# Mutating a minibinder against a pentapeptide repeat protein

The target was a pentapeptide repeat-containing protein from Corynebacterium.

Target sequence: MYKQTPDTWFQEFAGRDISGKDFSGYDLTGINLEASICRGCSFRGAMLAWAILHNAYMKPVIASSEQLAHCEGFEADASEAVGMSL

Starting binder sequence: GRVRPVDLNDPEARRDLRKILRNLGIDPGSDFRAKARRYSSRTLVFFVRVPIPGTDDEIVYRATVRDGRIRELLAFVARARKFSVPEIRRIPLQ

Here is the predicted structure of the unmutated complex.
């Protein structure tokens, strides 16, 4: 079900502008997205458990609130992930 | 960023990983994969993936070690054949 996730992604995107990137269907468990720019990214069907989202720009993104519930540093009102939905 | 990867050849990381494996009953010679991150001078976080025999699924653990002691153990099953929201379970500390 999940697409194969490169080991390099664990730290590749922190602090980077990755706007519009399609993460649909990837296992992103524990991925470091700290201080990244994720505007327009899709997380549809992705596993985001324990992803690090401190200071990430997540407005807007395609993700459900349930996908983001176990992320570190996620603030729903700042990210508006729920607002893009679904 | 503040959170950095840690080489598992680092003696501190190896010692803490061995503690985690013992607590979880994972044979150090088995087919597991691990990664470590340093959150602060006192805190390491480990991600350990253990294949489930006979399936394409894995158990994924997150272990927090602070001051050389395991402080939190979390787990979920990553299912290869269907999407799911993780059902994260806390593993009691000894």

Every structure and binding outcome below was predicted by computation, and none was measured in the laboratory.

## K35→E + Y39→L

In the binder's first strand, K35 formed a salt bridge with target D7 and rested against F10, while Y39 hydrogen-bonded to target E72. Following K35→E + Y39→L, the target was predicted to be bound worse than by the starting design, which remained the baseline.

The variant had no reliable bound structure. Glutamate may have been repelled by D7, and leucine cannot hydrogen-bond through its side chain, but the two effects could not be separated.

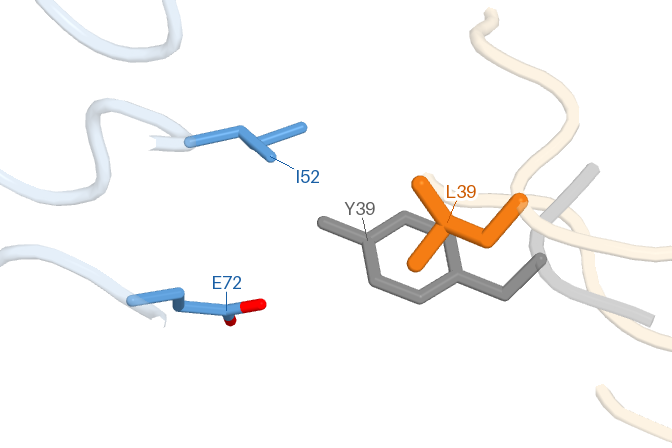
Y39→L near target I52 and E72, with the old side chain gray, the new one orange and target residues blue. Here and below, any dashes link polar atoms that lie close in one sampled model; the text counts only contacts that most of the models share.

## A78→E + R81→Q

Binder A78, in the fourth strand, had no steady partner, and loop residue R81 only grazed target M1. With A78→E + R81→Q present, the binder's predicted hold loosened, and the baseline stayed.

The complex could not be modelled with confidence. Both mutations made the binder more negative, which may have been unwelcome near target D27.

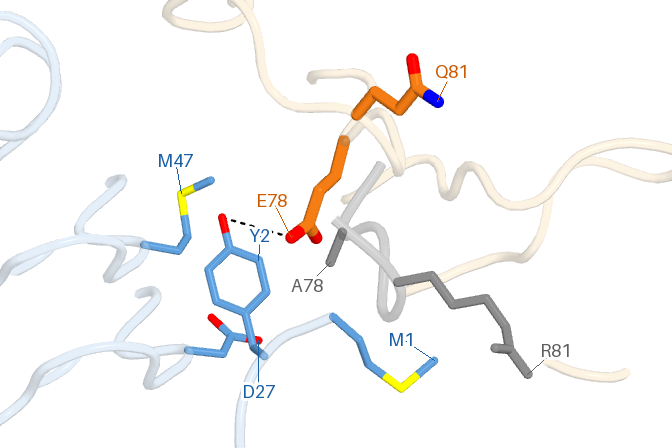
A78→E + R81→Q with target M1, Y2, D27 and M47.

## A75→G + A78→M

Both alanines lay in the binder's fourth strand, where A75 brushed target W50 and A78 made no lasting contact. The A75→G + A78→M variant was predicted to bind more tightly and became the baseline.

G75 still only brushed W50, but M78 settled against target Y2 and M47, while binder A80 lost its backbone hydrogen bond to Y2. Methionine's long, nonpolar side chain plausibly reached surface that alanine could not, although the glycine may also have contributed.

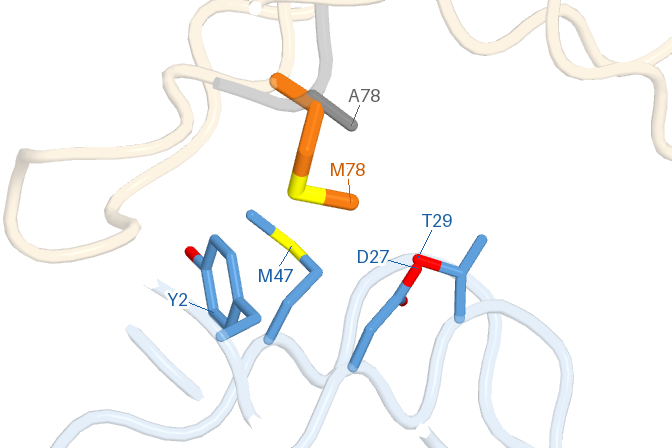
A78→M among target Y2, D27, T29 and M47.

## I88→Q

I88, in a loop near the binder's C-terminus, leaned on target W50 and H70. After I88→Q, the target was expected to be bound far worse, and the mutation was dropped.

No dependable binding arrangement emerged. This single mutation suggested that the two target rings preferred a nonpolar neighbor to an amide, which is costly to shield from water.

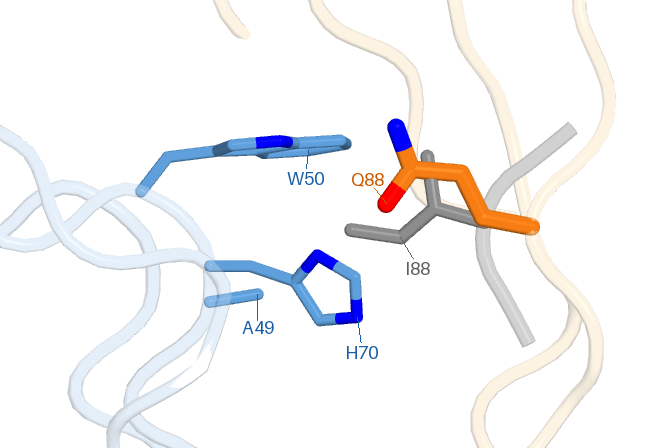
I88→Q, overlaid on the baseline complex, with target A49, W50 and H70.

## K35→S

Binder K35 paired with target D7 and lay against F10. With K35→S in place, the computed hold loosened greatly, so the lysine stayed.

The prediction did not settle on a complex. Serine has neither the charge nor the reach of lysine, but without a trustworthy structure the cause of the loss remained open.

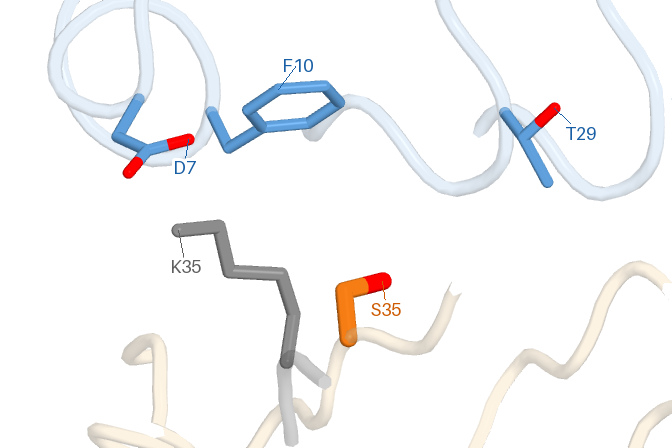
K35→S beside target D7, F10 and T29.

## G1→Y + P5→K + G75→R

In the binder's N-terminal loop, G1 skimmed target E34 and P5 rested on Q11, while G75 in the fourth strand lay at the edge of target W50. The G1→Y + P5→K + G75→R variant was predicted to bind far less tightly and was discarded.

Its placement on the target was uncertain. Large side chains in place of two glycines could have caused crowding, and losing proline could have made the loop floppier.

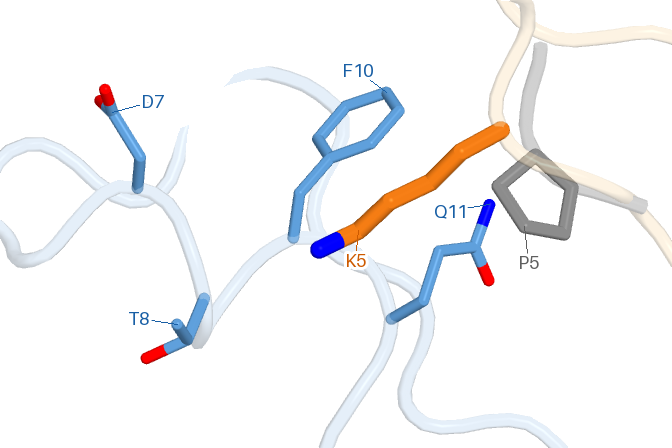
P5→K, superimposed on the baseline complex, near target D7, T8, F10 and Q11.

## R37→K + L74→M

Binder R37, in the first strand, lay against target F10 and I52, and L74, in the fourth, against W50. Following R37→K + L74→M, predicted binding was much worse, leaving the baseline unchanged.

There was no credible complex to inspect. Both mutations were conservative, preserving charge at 37 and nonpolar character at 74, so side-chain shape may have mattered at one or both sites.

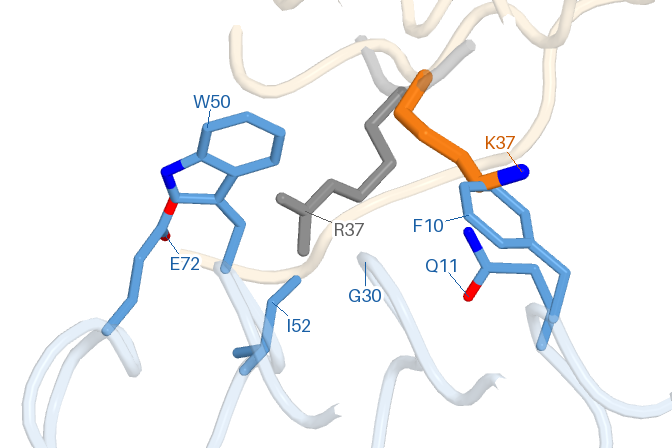
R37→K, placed on the baseline complex, with target F10, Q11, G30, W50, I52 and E72.

## R37→Q + Y39→K + I88→S

Binder R37 contacted target F10 and I52, Y39 hydrogen-bonded to E72, and I88 met W50 and H70. When R37→Q + Y39→K + I88→S were present, the modelled hold slackened sharply, and none was kept.

The variant could not be positioned reliably. A polar residue at 88 had already been damaging alone, so serine there might have explained the result, which said little about positions 37 and 39.

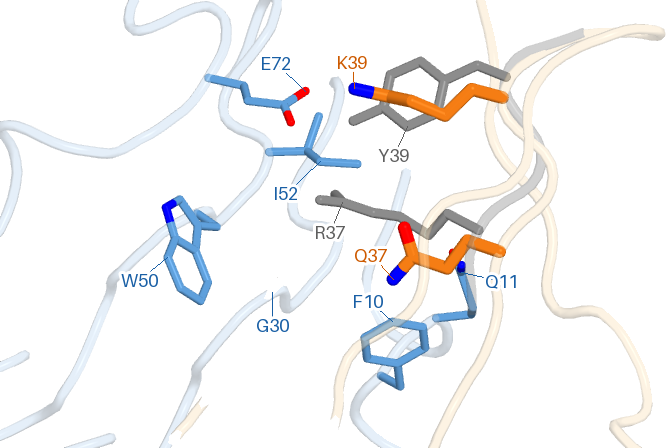
R37→Q + Y39→K, overlaid on the baseline complex, near target F10, Q11, G30, W50, I52 and E72.

## R2→H + P5→D + F76→H

Binder R2 made a backbone hydrogen bond to target E34, P5 touched Q11, and F76 in the fourth strand nestled against M47, A49 and W50. The R2→H + P5→D + F76→H variant was computed to bind far less tightly and was set aside.

No convincing complex resulted. Histidine's smaller, more polar ring probably suited that nonpolar patch poorly, though either loop mutation could have shared the blame.

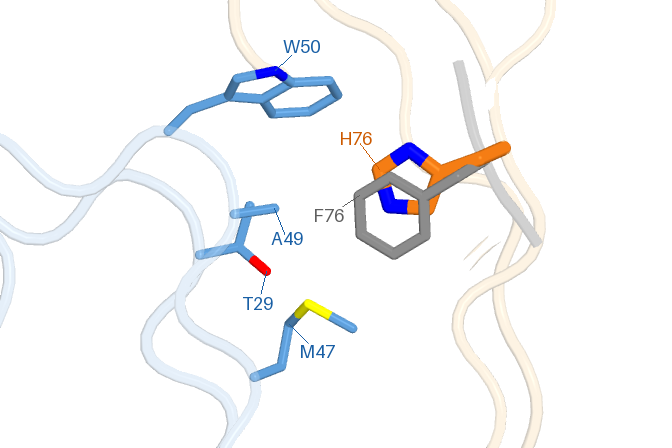
F76→H, superimposed on the baseline complex, with target T29, M47, A49 and W50.

## G1→N

The binder's first residue made only glancing contact with target E34. After G1→N, the target was predicted to be bound about as well as before, and the baseline kept its glycine.

N1 was just as marginal a neighbor of E34. The chain end probably lay too far out for this mutation to matter.

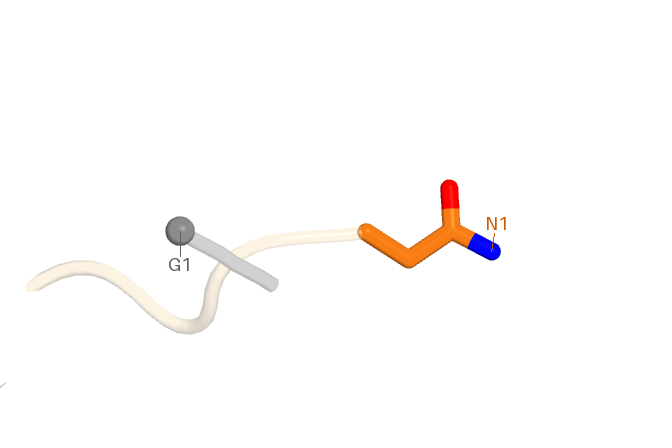
G1→N, with the earlier binder overlaid on the new complex and no target residue near enough to draw.

## V60→L + Y61→M + R62→F

In the binder's third strand, V60 lightly touched target T29 and W50, and Y61 grazed W50. R62 lay on W50 and formed a salt bridge with E72. With V60→L + Y61→M + R62→F, the expected hold weakened greatly, and the baseline stood.

The bound structure was too uncertain to read. Arginine can lie along an aromatic ring while pairing with a carboxylate, and phenylalanine can do only the former. Three consecutive mutations might also have disturbed the strand.

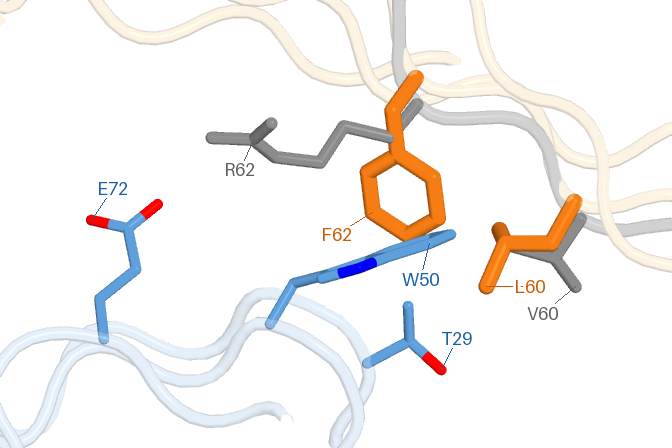
R62→F and V60→L, placed on the baseline complex, with target T29, W50 and E72.

## P5→A + R62→A + I88→L

Binder P5 rested on target Q11, R62 engaged W50 and E72, and I88 sat against W50 and H70. The P5→A + R62→A + I88→L variant was predicted to bind much less tightly and was not retained.

Again the complex was unresolved. Alanine at 62 could reproduce neither of arginine's interactions, a plausible cause, so whether leucine alone would have served at 88 remained unknown.

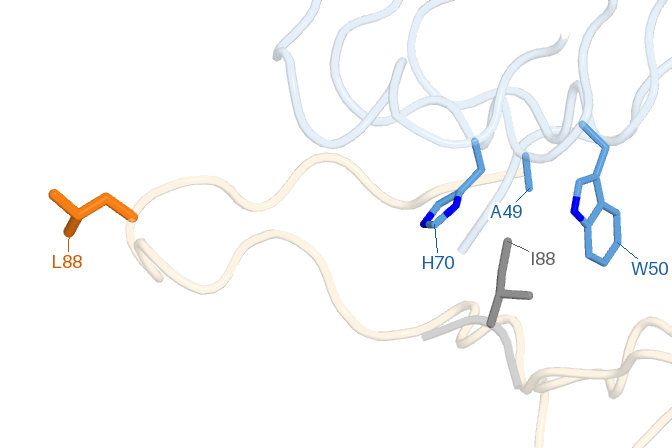
I88→L, overlaid on the baseline complex, beside target A49, W50 and H70.

## K35→G

Binder K35 still held its salt bridge to target D7 and its contact with F10. Following K35→G, the target was predicted to be bound far better, and this variant became the baseline.

G35 only skimmed target W9 and F10, but its surroundings rearranged. Binder R33 met target W9, R37 gained a hydrogen bond to the F10 backbone, and P5 moved from Q11 to E12, while V3 left I52. Glycine's tiny size or flexibility may have allowed a fit that serine did not. The D7 salt bridge was evidently dispensable, so its loss was an incomplete explanation for K35→S.

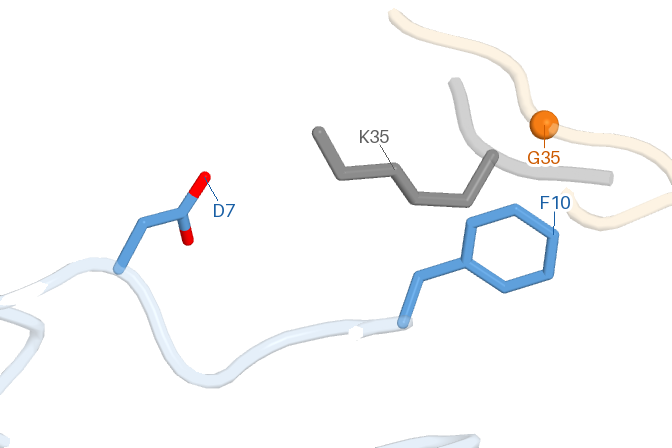
K35→G next to target D7 and F10.

## G35→K + R37→N + Y39→R

Along the binder's first strand, G35 was in faint contact with target W9 and F10, and Y39 hydrogen-bonded to E72. R37 now lay against target F10 and I52, paired with E12, and hydrogen-bonded to the backbone at F10, Q11 and G30. With G35→K + R37→N + Y39→R, the predicted hold tightened, and all three were carried forward.

K35 regained D7 and F10, while N37 kept only light contacts. R39 lay on target I52 and formed a salt bridge with E72. Binder V3 gained backbone hydrogen bonds to target N32 and E34 and rested against N32, while the contacts of binder R33 and R49 with W9, and of P5 with E12, disappeared.

Because lysine was back, this variant differed from the earlier A75→G + A78→M baseline only at 37 and 39, so that pair accounted for its predicted advantage over that design. Arginine at 39 plausibly complemented acidic E72, and the shorter N37 may have made room for the N-terminal loop.

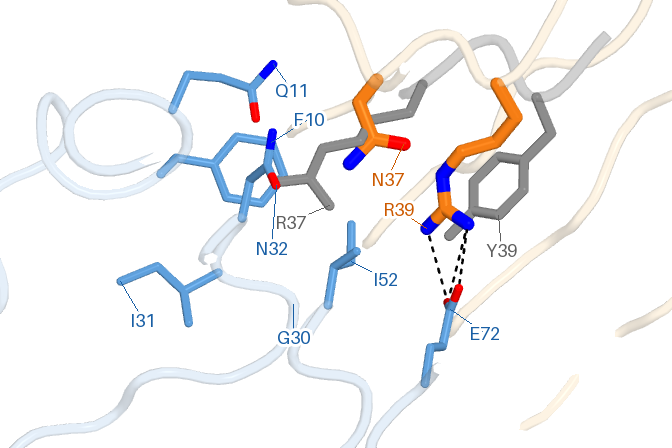
R37→N + Y39→R among target F10, Q11, G30, I31, N32, I52 and E72.

## F76→I

The ring of binder F76 covered target M47, A49 and W50. The F76→I variant was computed to bind far less tightly, so phenylalanine stayed.

I76 reached W50 but no longer M47 or A49. Nonpolar character alone seemed insufficient, probably because the short, branched side chain could not span the patch.

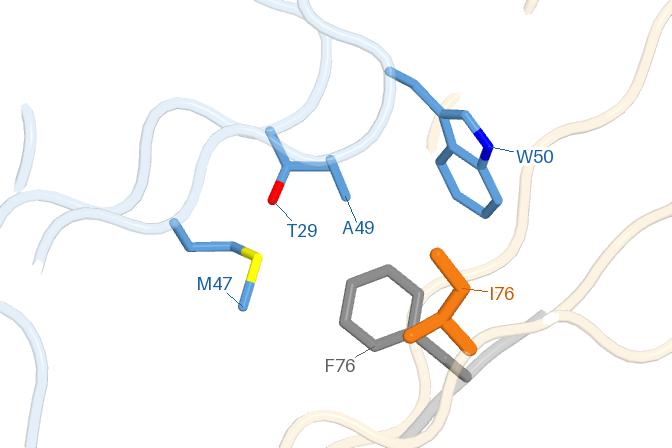
F76→I with target T29, M47, A49 and W50.

## V3→S + L74→Y

Binder V3 lay against target N32 and I52 and made backbone hydrogen bonds to N32 and E34, while L74 touched W50. After V3→S + L74→Y, predicted binding was far worse, and the baseline was retained.

Y74 still met W50, but S3 only brushed target Q11, N32 and I52 and lacked the backbone bonds. Binder K35 also fitted less closely against target D7. Valine may have held the loop in place, although a cost from the bulkier tyrosine could not be excluded.

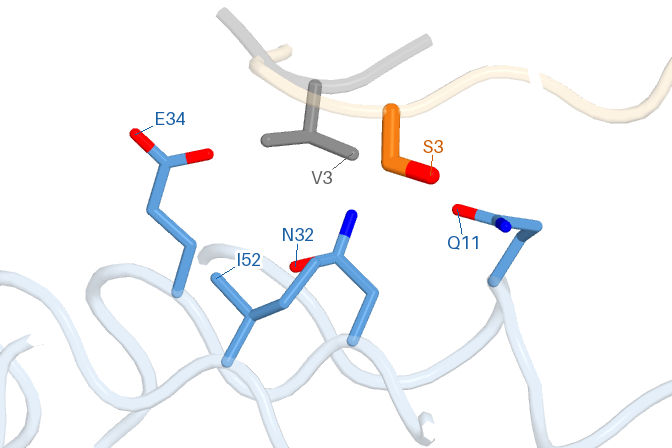
V3→S near target Q11, N32, E34 and I52.

## F76→Y

Binder F76 occupied the patch formed by target M47, A49 and W50. With F76→Y in place, the modelled hold loosened, and the mutation was not kept.

Y76 preserved those contacts and added a hydrogen bond to target T29, while binder M78 gained contact with D27. The contacts therefore did not explain the loss. Perhaps removing water from the hydroxyl cost more than the new bond repaid.

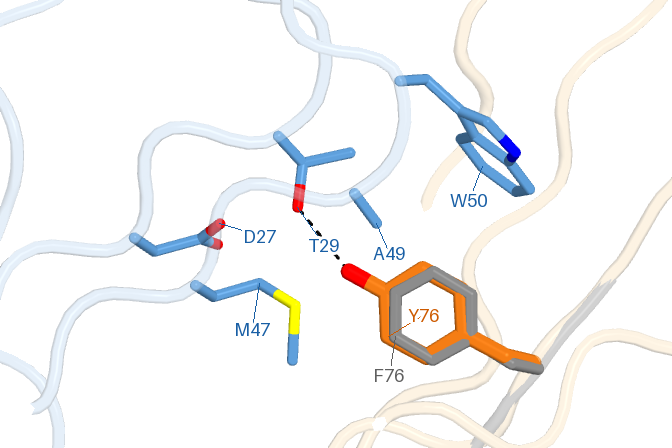
F76→Y among target D27, T29, M47, A49 and W50.

## V3→M + R39→M + K82→F

Binder V3 engaged target N32, E34 and I52, R39 lay on I52 and paired with E72, and loop residue K82 grazed Y2. The V3→M + R39→M + K82→F variant was predicted to bind far less tightly and was discarded.

M3 still met N32 and I52 but lost its backbone hydrogen bonds, as binder R2 did with E34. M39 lost the salt bridge and hardly reached I52, and binder K35 fitted less closely against D7 and F10. F82 gained a backbone hydrogen bond to target Y2, and binder F47 gained contact with T29. These gains apparently did not offset the losses in the N-terminal loop and first strand.

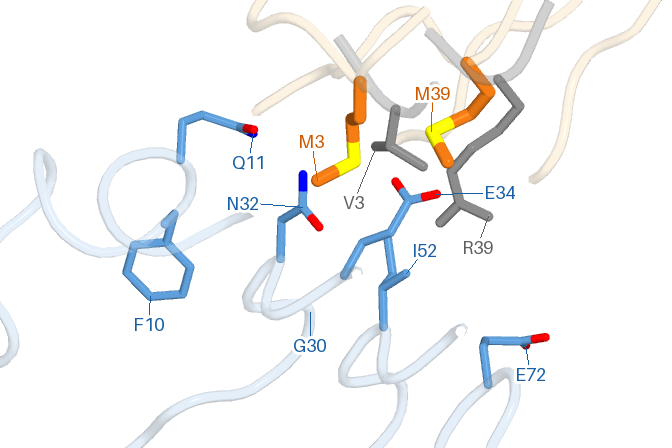
V3→M + R39→M with target F10, Q11, G30, N32, E34, I52 and E72.

## The final design and what the target favored

The best design carried R37→N + Y39→R + A75→G + A78→M. Its interface was modelled with confidence, and it was predicted to bind far better than the starting design.

Final binder sequence: GRVRPVDLNDPEARRDLRKILRNLGIDPGSDFRAKANRRSSRTLVFFVRVPIPGTDDEIVYRATVRDGRIRELLGFVMRARKFSVPEIRRIPLQ

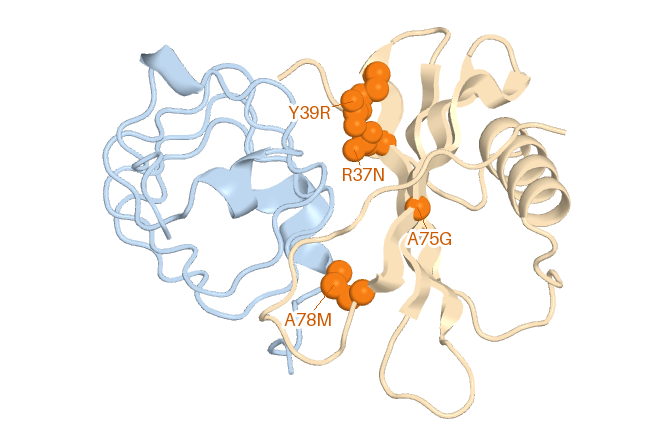
The final complex, with the target pale blue, the binder pale orange and side chains that differ from the start as orange spheres.

The predictions favored a largely nonpolar cover over target W50 and its neighbors, supplied by binder F47, L74, F76 and I88, with M78 extending it across Y2 and M47. Single mutations gave the clearest guidance: phenylalanine was preferred to isoleucine or tyrosine at 76, and isoleucine to glutamine at 88.

Around that core, the predictions favored positive side chains facing the target's acids, with binder R39 and R62 at E72, R49 at D27 and K35 at D7. Support for R39 and its short neighbor N37 came only as a pair, R62 was changed only alongside other residues, and R49 was never varied. Position 35 depended on context, since glycine outperformed lysine before 37 and 39 changed, whereas serine did much worse.

The favored N-terminal loop kept P5 beside target Q11 and valine at 3, with backbone hydrogen bonds to N32 and E34, though these preferences also rested on combined mutations. Overall, the predictions argued against polar or undersized residues on the W50 patch, acidic residues near the target's acids, and removal of the arginines facing E72.